Side-chain recognition between a minibinder and a fungal conidiation protein 6 domain

The target is a conidiation protein 6-domain-containing protein from the Glomeromycetes, and the sequence used here may represent just one domain of it.

Target sequence: MSDNSESQAQRIKADTTEARSERSYKAAAHNPSNTQEGRLHAAEKLAELHEQRTGESLDPKHEATIGEKKRQSEEQEQE

The site is largely helical and chemically mixed. It runs from Ile12 and Thr16, past the positively charged Arg20 and Arg23 and the aromatic Tyr25, to a loop spanning Asn31 to Asn34, with further residues supplied by helices later in the chain. The binder is a helical miniprotein of 77 residues.

Starting design: SFELIEKLKAGKISKSEYEEYLGRQDELWEKVDNGEITKEEIEEYLLILKIDYEQADEEAKKAIASQAQYLRRKLAN

The predicted pose of the binder on its target:
């Protein structure tokens, strides 16, 4: 007989999936190894999910800039 | 936190245990973001990302894979 635990776990995942995706997109927006275009795309997805979850807007350009500043800082440290 | 990962995979995690699991992810992400993460912590975070990857939609999968690759580079050094 199949275990009903899958259905319960699936509901917990659905309840938090947007928050987990939100973190993943934020990580991608801040990731210095991504291109700036990739960071901006991730930041736009982050802003969409954030607004859906909280009702608050989030500036995707700001989040992608954080990743670009990290890339520039890491580049300067490699003398 | 490996114990929490196993409970999550088995579908036997309580609500409070799941909140603890999510809090640990936030801690690890902040350590990556600050550059203060150990190799052991990177290994833990990679397991969490593997679980997230399996549950994510296609765009989130790309974001997760990019982060995992970044962490693997840090682990190799």
């Amino acid at each position: 007989m199949s275990d009903n635990s899958e259905s319960q776990a699936q509901r917990i995942k659905a309840d938090t999936t947007e928050a987990r995706s939100e973190r993943s997109y934020k990580a991608a927006a801040h990731n210095p190894s991504n291109t700036q275009e990739g960071r901006l795309h991730a930041a736009e997805k982050l802003a969409e999910l954030h607004e859906q979850r909280t009702g608050e807007s989030l500036d995707p350009k700001h989040e992608a800039t954080i990743g670009e500043k990290k890339r520039q800082s890491e580049e300067q440290e490699q003398e | 936190s490996f114990e929490l990962i196993e409970k999550l995979k088995a579908g036997k995690i309580s609500k409070s245990e799941y909140e603890e699991y999510l809090g640990r992810q936030d801690e690890l992400w902040e350590k990556v973001d600050n550059g203060e993460i150990t190799k052991e912590e990177i290994e833990e975070y990679l397991l969490i990302l593997k679980i997230d990857y399996e549950q994510a939609d296609e765009e989130a999968k790309k974001a997760i894979a990019s982060q995992a690759q970044y962490l693997r580079r840090k682990l190799a050094n």

Each variant makes one mutation in the best design so far and is compared with it. All structures and changes in binding described here come from computation, not from experiment.

The first variant changes tyrosine 70 to asparagine in the binder's fourth helix. The starting design cannot be placed reliably on the target, so the tyrosine has no assignable partners. The mutation is predicted to be deleterious. The variant's placement is also uncertain, leaving no contacts to explain the result, and the tyrosine stays.

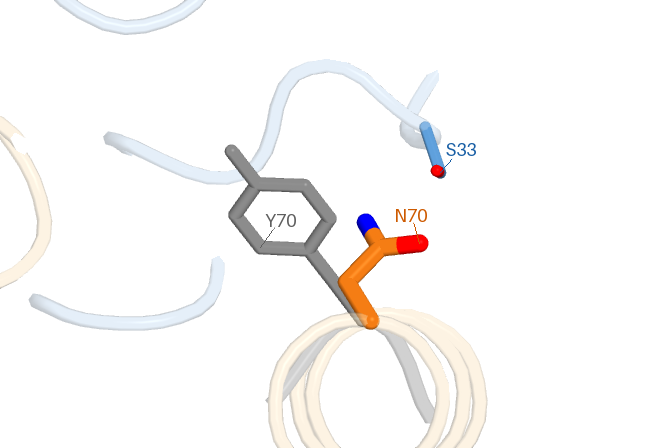
Tyrosine 70 to asparagine near target Ser33, with the old binder laid onto the new pose, the old side chain in gray, the new one in orange and the target residue in blue. In every panel, a dashed line is a polar contact in that particular model; the text goes by what most predictions agree on, which may be fewer bonds.

In the binder's second helix, the next mutation is tyrosine 18 to leucine, again at a residue whose contacts cannot be assigned. Predicted affinity is higher, and this becomes the best design so far. The binder now has a defined position, with its Leu18 resting against target Thr16. A compact aliphatic side chain may fit against the threonine's methyl group more easily than a long phenolic one does.

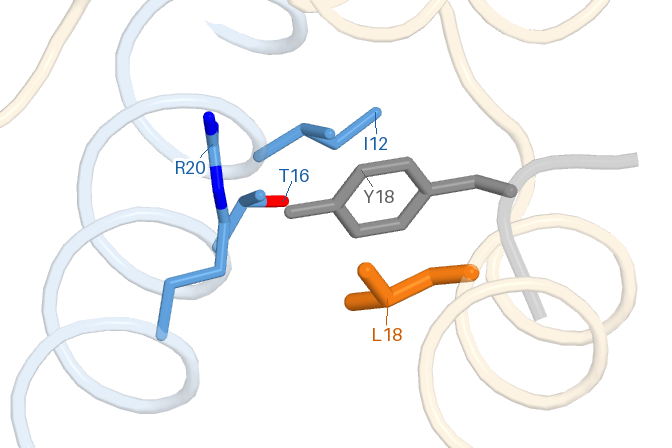
Tyrosine 18 to leucine, with target Ile12, Thr16 and Arg20.

Binder Ala63, in the fourth helix, lies against target Tyr25. Changing alanine 63 to histidine is predicted to be neutral, and the alanine is retained. The histidine reaches target Ala28 as well as Tyr25, and binder Gln25 and Trp29 engage target Arg23. Other contacts disappear, including a backbone hydrogen bond between binder Ile51 and target Arg20, so gains and losses plausibly cancel.

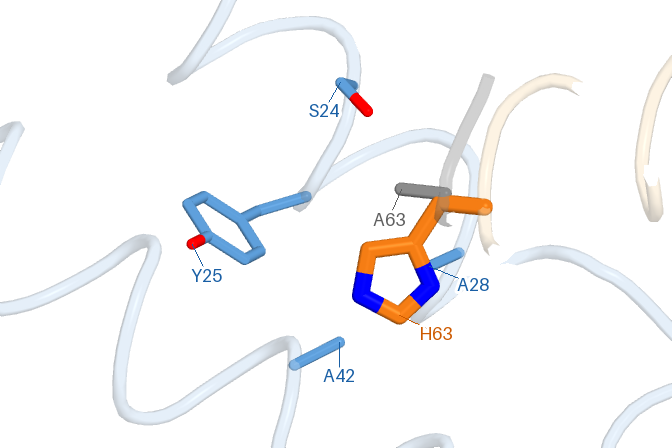
Alanine 63 to histidine, with target Ser24, Tyr25, Ala28 and Ala42.

Leucine 8 to histidine alters a residue in the binder's first helix that touches target Thr16 and Arg20. By the model, this variant is less likely to bind, and it is set aside. It no longer settles into a dependable position. The likely reason is that a polar imidazole substitutes poorly for leucine against the nonpolar portions of those target side chains.

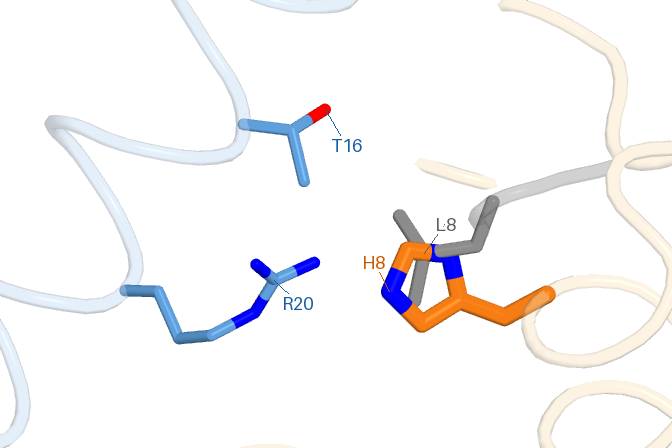
Leucine 8 to histidine, with target Thr16 and Arg20.

From a nearby loop, binder Ile13 only grazes target Ile12 and Thr16. With isoleucine 13 to tryptophan, predicted affinity is essentially unchanged, so the mutation is not kept. The indole packs against both residues, but binder Leu8 leaves target Thr16 and binder Ile51 loses its bond to target Arg20. The added bulk seems to redistribute contact without improving the overall fit.

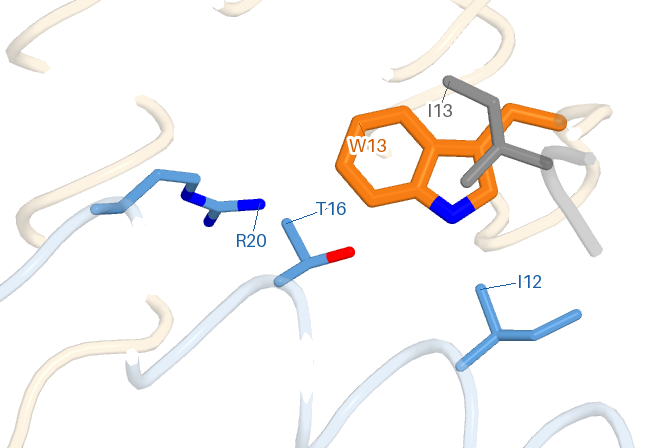
Isoleucine 13 to tryptophan, with target Ile12, Thr16 and Arg20.

Another binder loop residue, Asp57, makes glancing contact with target Tyr25. Aspartate 57 to methionine is predicted to be strongly deleterious and is discarded. The variant cannot be positioned with confidence, an effect that so slight a contact does not explain. Aspartates just ahead of a helix often stabilize its first turn, so one possibility is that this residue supports the binder's own shape.

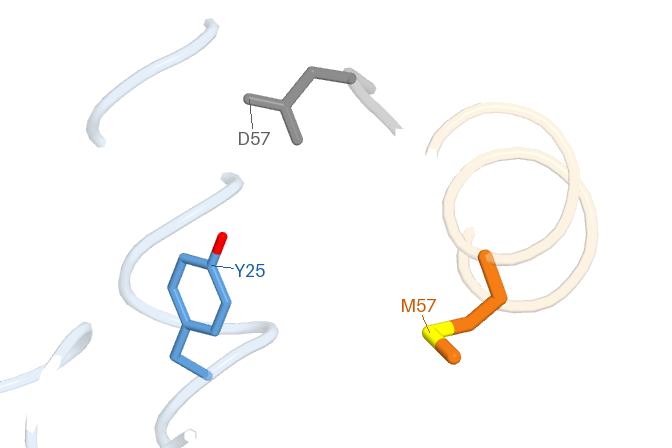
Aspartate 57 to methionine near target Tyr25, with the variant laid onto the earlier design's pose.

In the best design so far, binder Tyr70 lies against target Asn31, Pro32 and Glu74 and forms a hydrogen bond with that glutamate. Mutating tyrosine 70 to glutamate lowers predicted affinity, and the tyrosine remains. No reliable arrangement of the complex emerges. Glutamate removes the aromatic surface and would bring a negative charge close to target Glu74, either of which could be responsible.

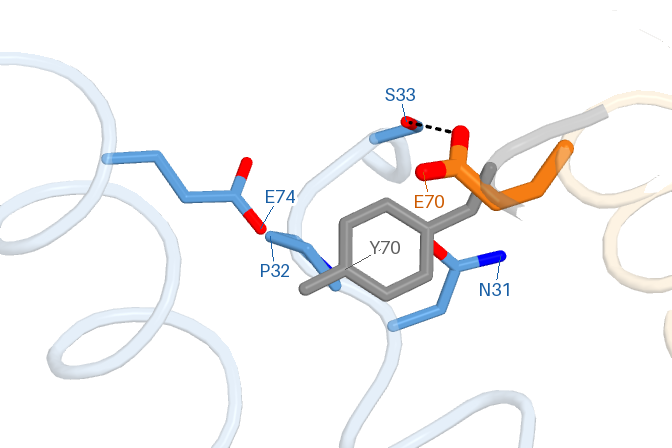
Tyrosine 70 to glutamate, with target Asn31, Pro32, Ser33 and Glu74.

Leucine 8 to glutamine revisits the binder residue that rests on target Thr16 and Arg20. Predicted affinity is lower, so leucine is kept. The glutamine merely brushes Arg20, binder Ile51 loses its bond to that arginine, and binder Trp29 replaces binder Leu22 against target Arg23. Taken with the histidine variant, this suggests that position 8 needs a hydrophobic side chain.

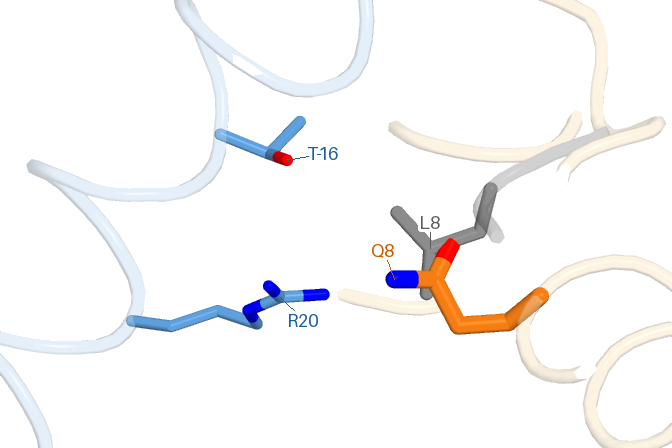
Leucine 8 to glutamine, with target Thr16 and Arg20.

Binder Tyr21, in the second helix, is only just in contact with target Arg20. Tyrosine 21 to aspartate leaves the design about as likely to bind, by the model, and is not adopted. The aspartate forms a salt bridge with Arg20, but the arginine gives up its hydrogen bonds to binder Ile51 and Gln55. A new ion pair may add little when it displaces existing partners.

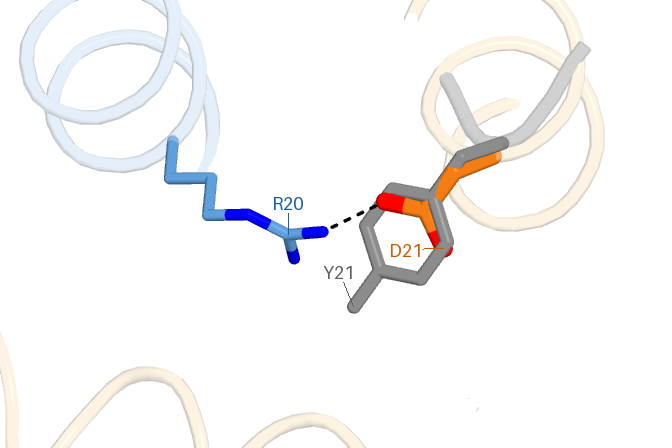
Tyrosine 21 to aspartate, with target Arg20.

In the fourth helix, binder Ser66 makes side-chain hydrogen bonds to target Asn31 and Asn34, along with a backbone hydrogen bond to Asn31. Serine 66 to threonine is predicted to be neutral, and serine stays. Only the backbone bond survives, while binder Leu8 and Ile64 lose their packing on target Thr16 and Ser24, respectively. The side-chain bonds appear dispensable, perhaps because water can satisfy the same groups.

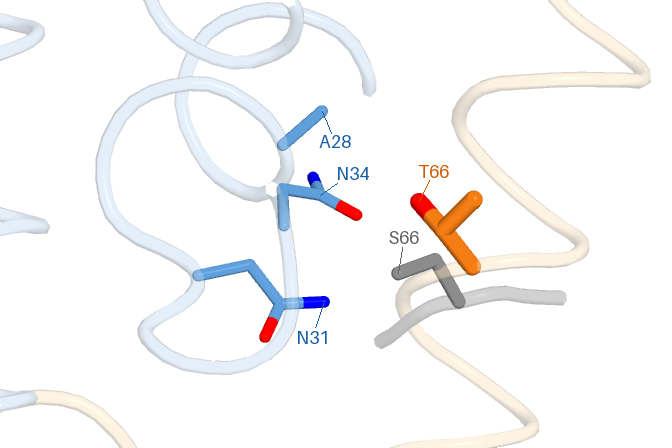
Serine 66 to threonine, with target Ala28, Asn31 and Asn34.

Glutamate 20 to tyrosine changes a residue in the binder's second helix that has no persistent partner on the target. Predicted affinity stays about level, and the mutation is left behind. The tyrosine finds no lasting partner either, although a backbone hydrogen bond appears between binder Val32 and target Lys70. The position probably lies outside the interface.

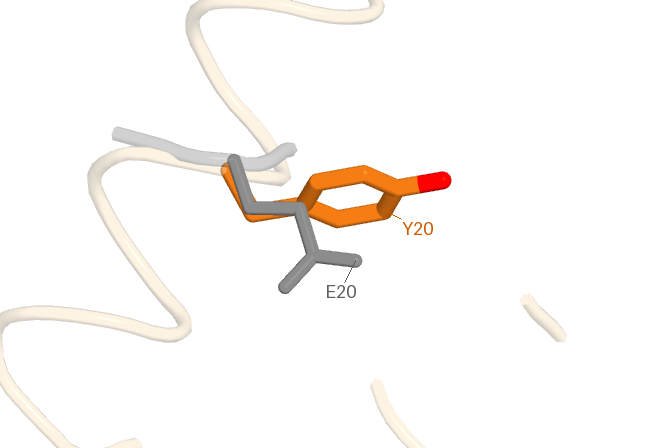
Glutamate 20 to tyrosine, with no target residue near enough to be drawn.

Further along that helix, binder Gln25 lightly touches target Arg23. The model finds glutamine 25 to asparagine neutral for binding, so glutamine is retained. The shorter amide remains at the fringe of Arg23, binder Leu22 shifts from that arginine to target Arg20, and binder Leu8 and Ile51 lose their respective contacts with target Thr16 and Arg20. Neither amide seems to contribute much in this setting.

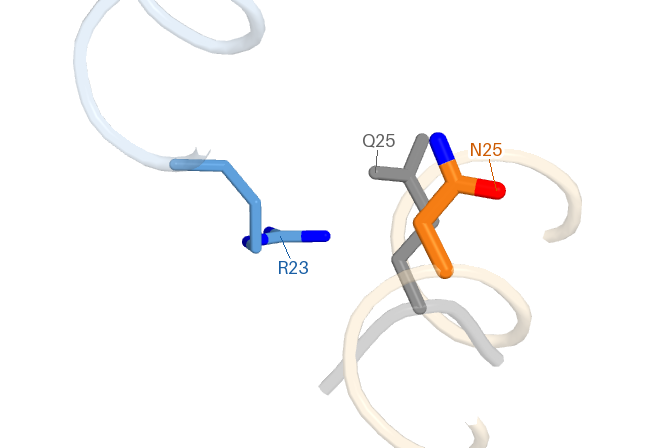
Glutamine 25 to asparagine, with target Arg23.

Tyrosine 70 to phenylalanine removes only the hydroxyl from the binder residue that packs against target Asn31 and Pro32 and bonds to target Glu74. The variant is less likely to bind, by the model, and is dropped. Its ring still meets Asn31 and Pro32, but both the packing and the hydrogen bond with Glu74 are gone. Since asparagine and glutamate also fare worse than tyrosine, the position appears to favor a ring and a hydroxyl together.

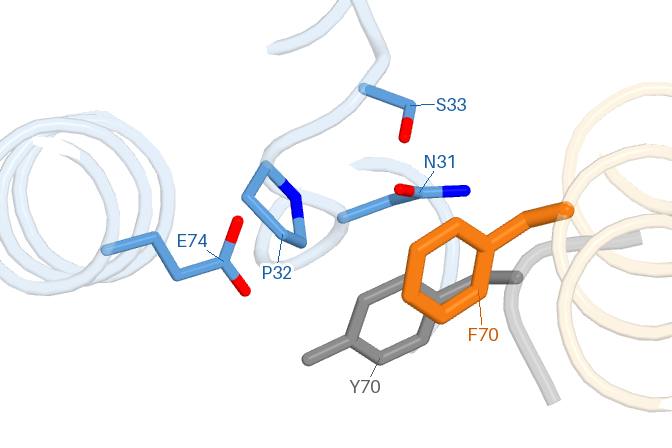
Tyrosine 70 to phenylalanine, with target Asn31, Pro32, Ser33 and Glu74.

Binder Ala60, early in the fourth helix, scarcely reaches target Ser21 and Tyr25. With alanine 60 to valine, predicted affinity is much higher, and the variant becomes the best design so far. Valine packs against both residues, its extra methyl groups probably filling space that alanine leaves open. Distant contacts adjust too: binder Leu8 and Leu18 move from target Thr16 to Ile12, binder Ile13 gains a backbone hydrogen bond with target Gln8, and binder Leu22 leaves target Arg23. Part of the benefit may come from this reseating.

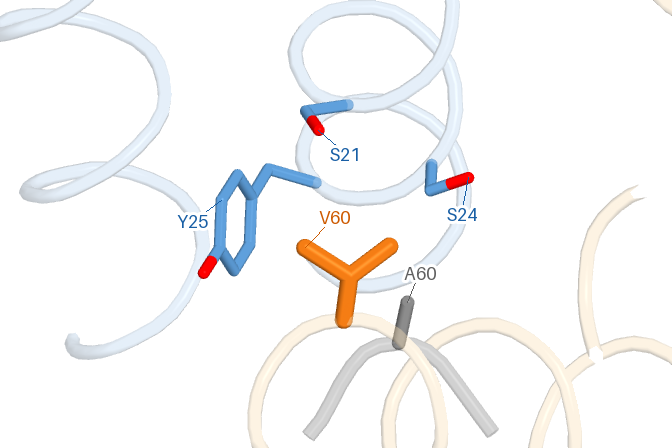
Alanine 60 to valine, with target Ser21, Ser24 and Tyr25.

In the third helix, binder Asp52 forms a salt bridge with target Arg20. Aspartate 52 to glutamine makes the design far less likely to bind, by the model, and the aspartate is kept. Glutamine still touches the arginine but cannot balance its charge. Binder Leu8 and Leu18 also lose target Ile12, and the backbone bond to target Gln8 disappears, suggesting that the salt bridge helps hold this part of the interface in register.

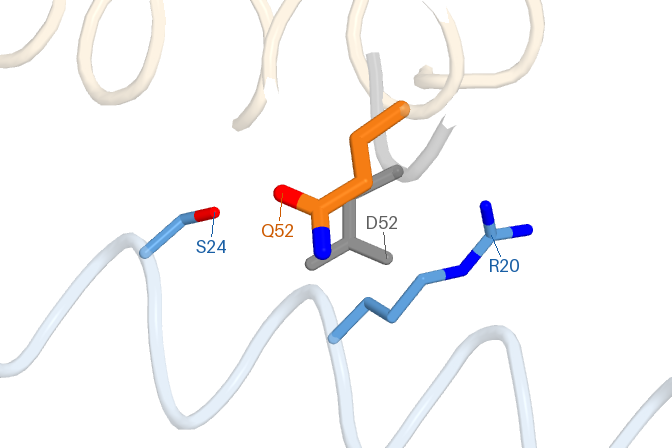
Aspartate 52 to glutamine, with target Arg20 and Ser24.

Binder Leu8 now rests on target Ile12 in the best design so far. Leucine 8 to phenylalanine is predicted to be beneficial and is carried forward. The ring spans target Ile12 and Arg20, and binder Gln55 gains contact with target Lys13, although binder Ser66 loses its side-chain hydrogen bonds. Unlike histidine and glutamine, phenylalanine offers a broad, wholly nonpolar surface, which probably suits both the isoleucine and the long arginine side chain.

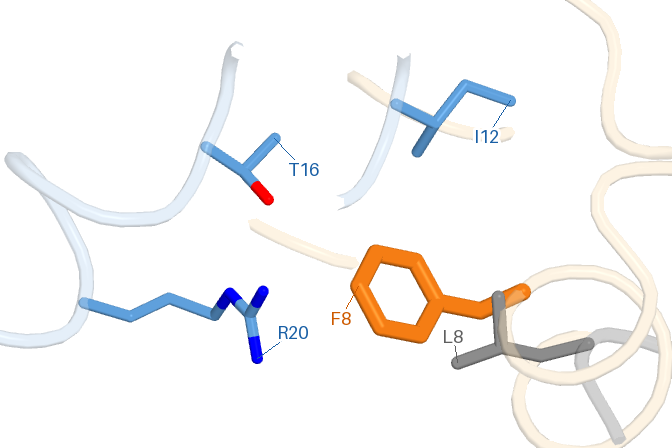
Leucine 8 to phenylalanine, with target Ile12, Thr16 and Arg20.

The best design overall combines tyrosine 18 to leucine, alanine 60 to valine and leucine 8 to phenylalanine. Its predicted affinity is far higher than that of the starting design, and its interface is modelled with confidence.

Final design: SFELIEKFKAGKISKSELEEYLGRQDELWEKVDNGEITKEEIEEYLLILKIDYEQADEEVKKAIASQAQYLRRKLAN

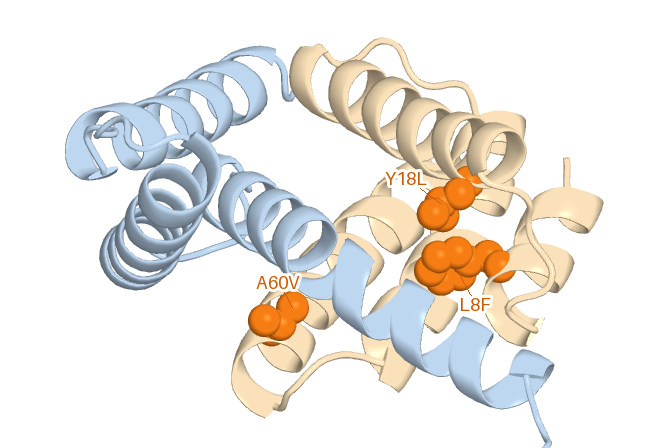
The whole final complex, with the target in pale blue, the binder in pale orange and the side chains that differ from the start as orange spheres.

Against this target, the predictions favor hydrophobic side chains sized to their surroundings: phenylalanine at binder position 8 against target Ile12 and Arg20, leucine at 18 against target Ile12 and Thr16, and valine at 60 against target Ser21 and Tyr25. They also favor particular polar pairings, namely binder Asp52 with target Arg20, and binder Tyr70 with its ring on the target loop and its hydroxyl at target Glu74. Binder Asp57 is strongly preferred to methionine, for reasons its contacts do not reveal.

The modelled interface also includes binder Trp29 lying along the target helix from Arg23 to His30, and salt bridges from binder Asp26, Asp33 and Glu59 to target Arg23, Lys70 and Lys45, respectively. These suggest that acidic side chains suit the site's basic residues, although no variant tests those positions.

The predictions argue against polar residues at binder position 8, a return to tyrosine at 18, loss of the charge at 52 and loss of the phenol at 70. They give no advantage to extra bulk at 13 or 63, or to an added salt bridge at 21, where new contacts arrive at the expense of existing ones.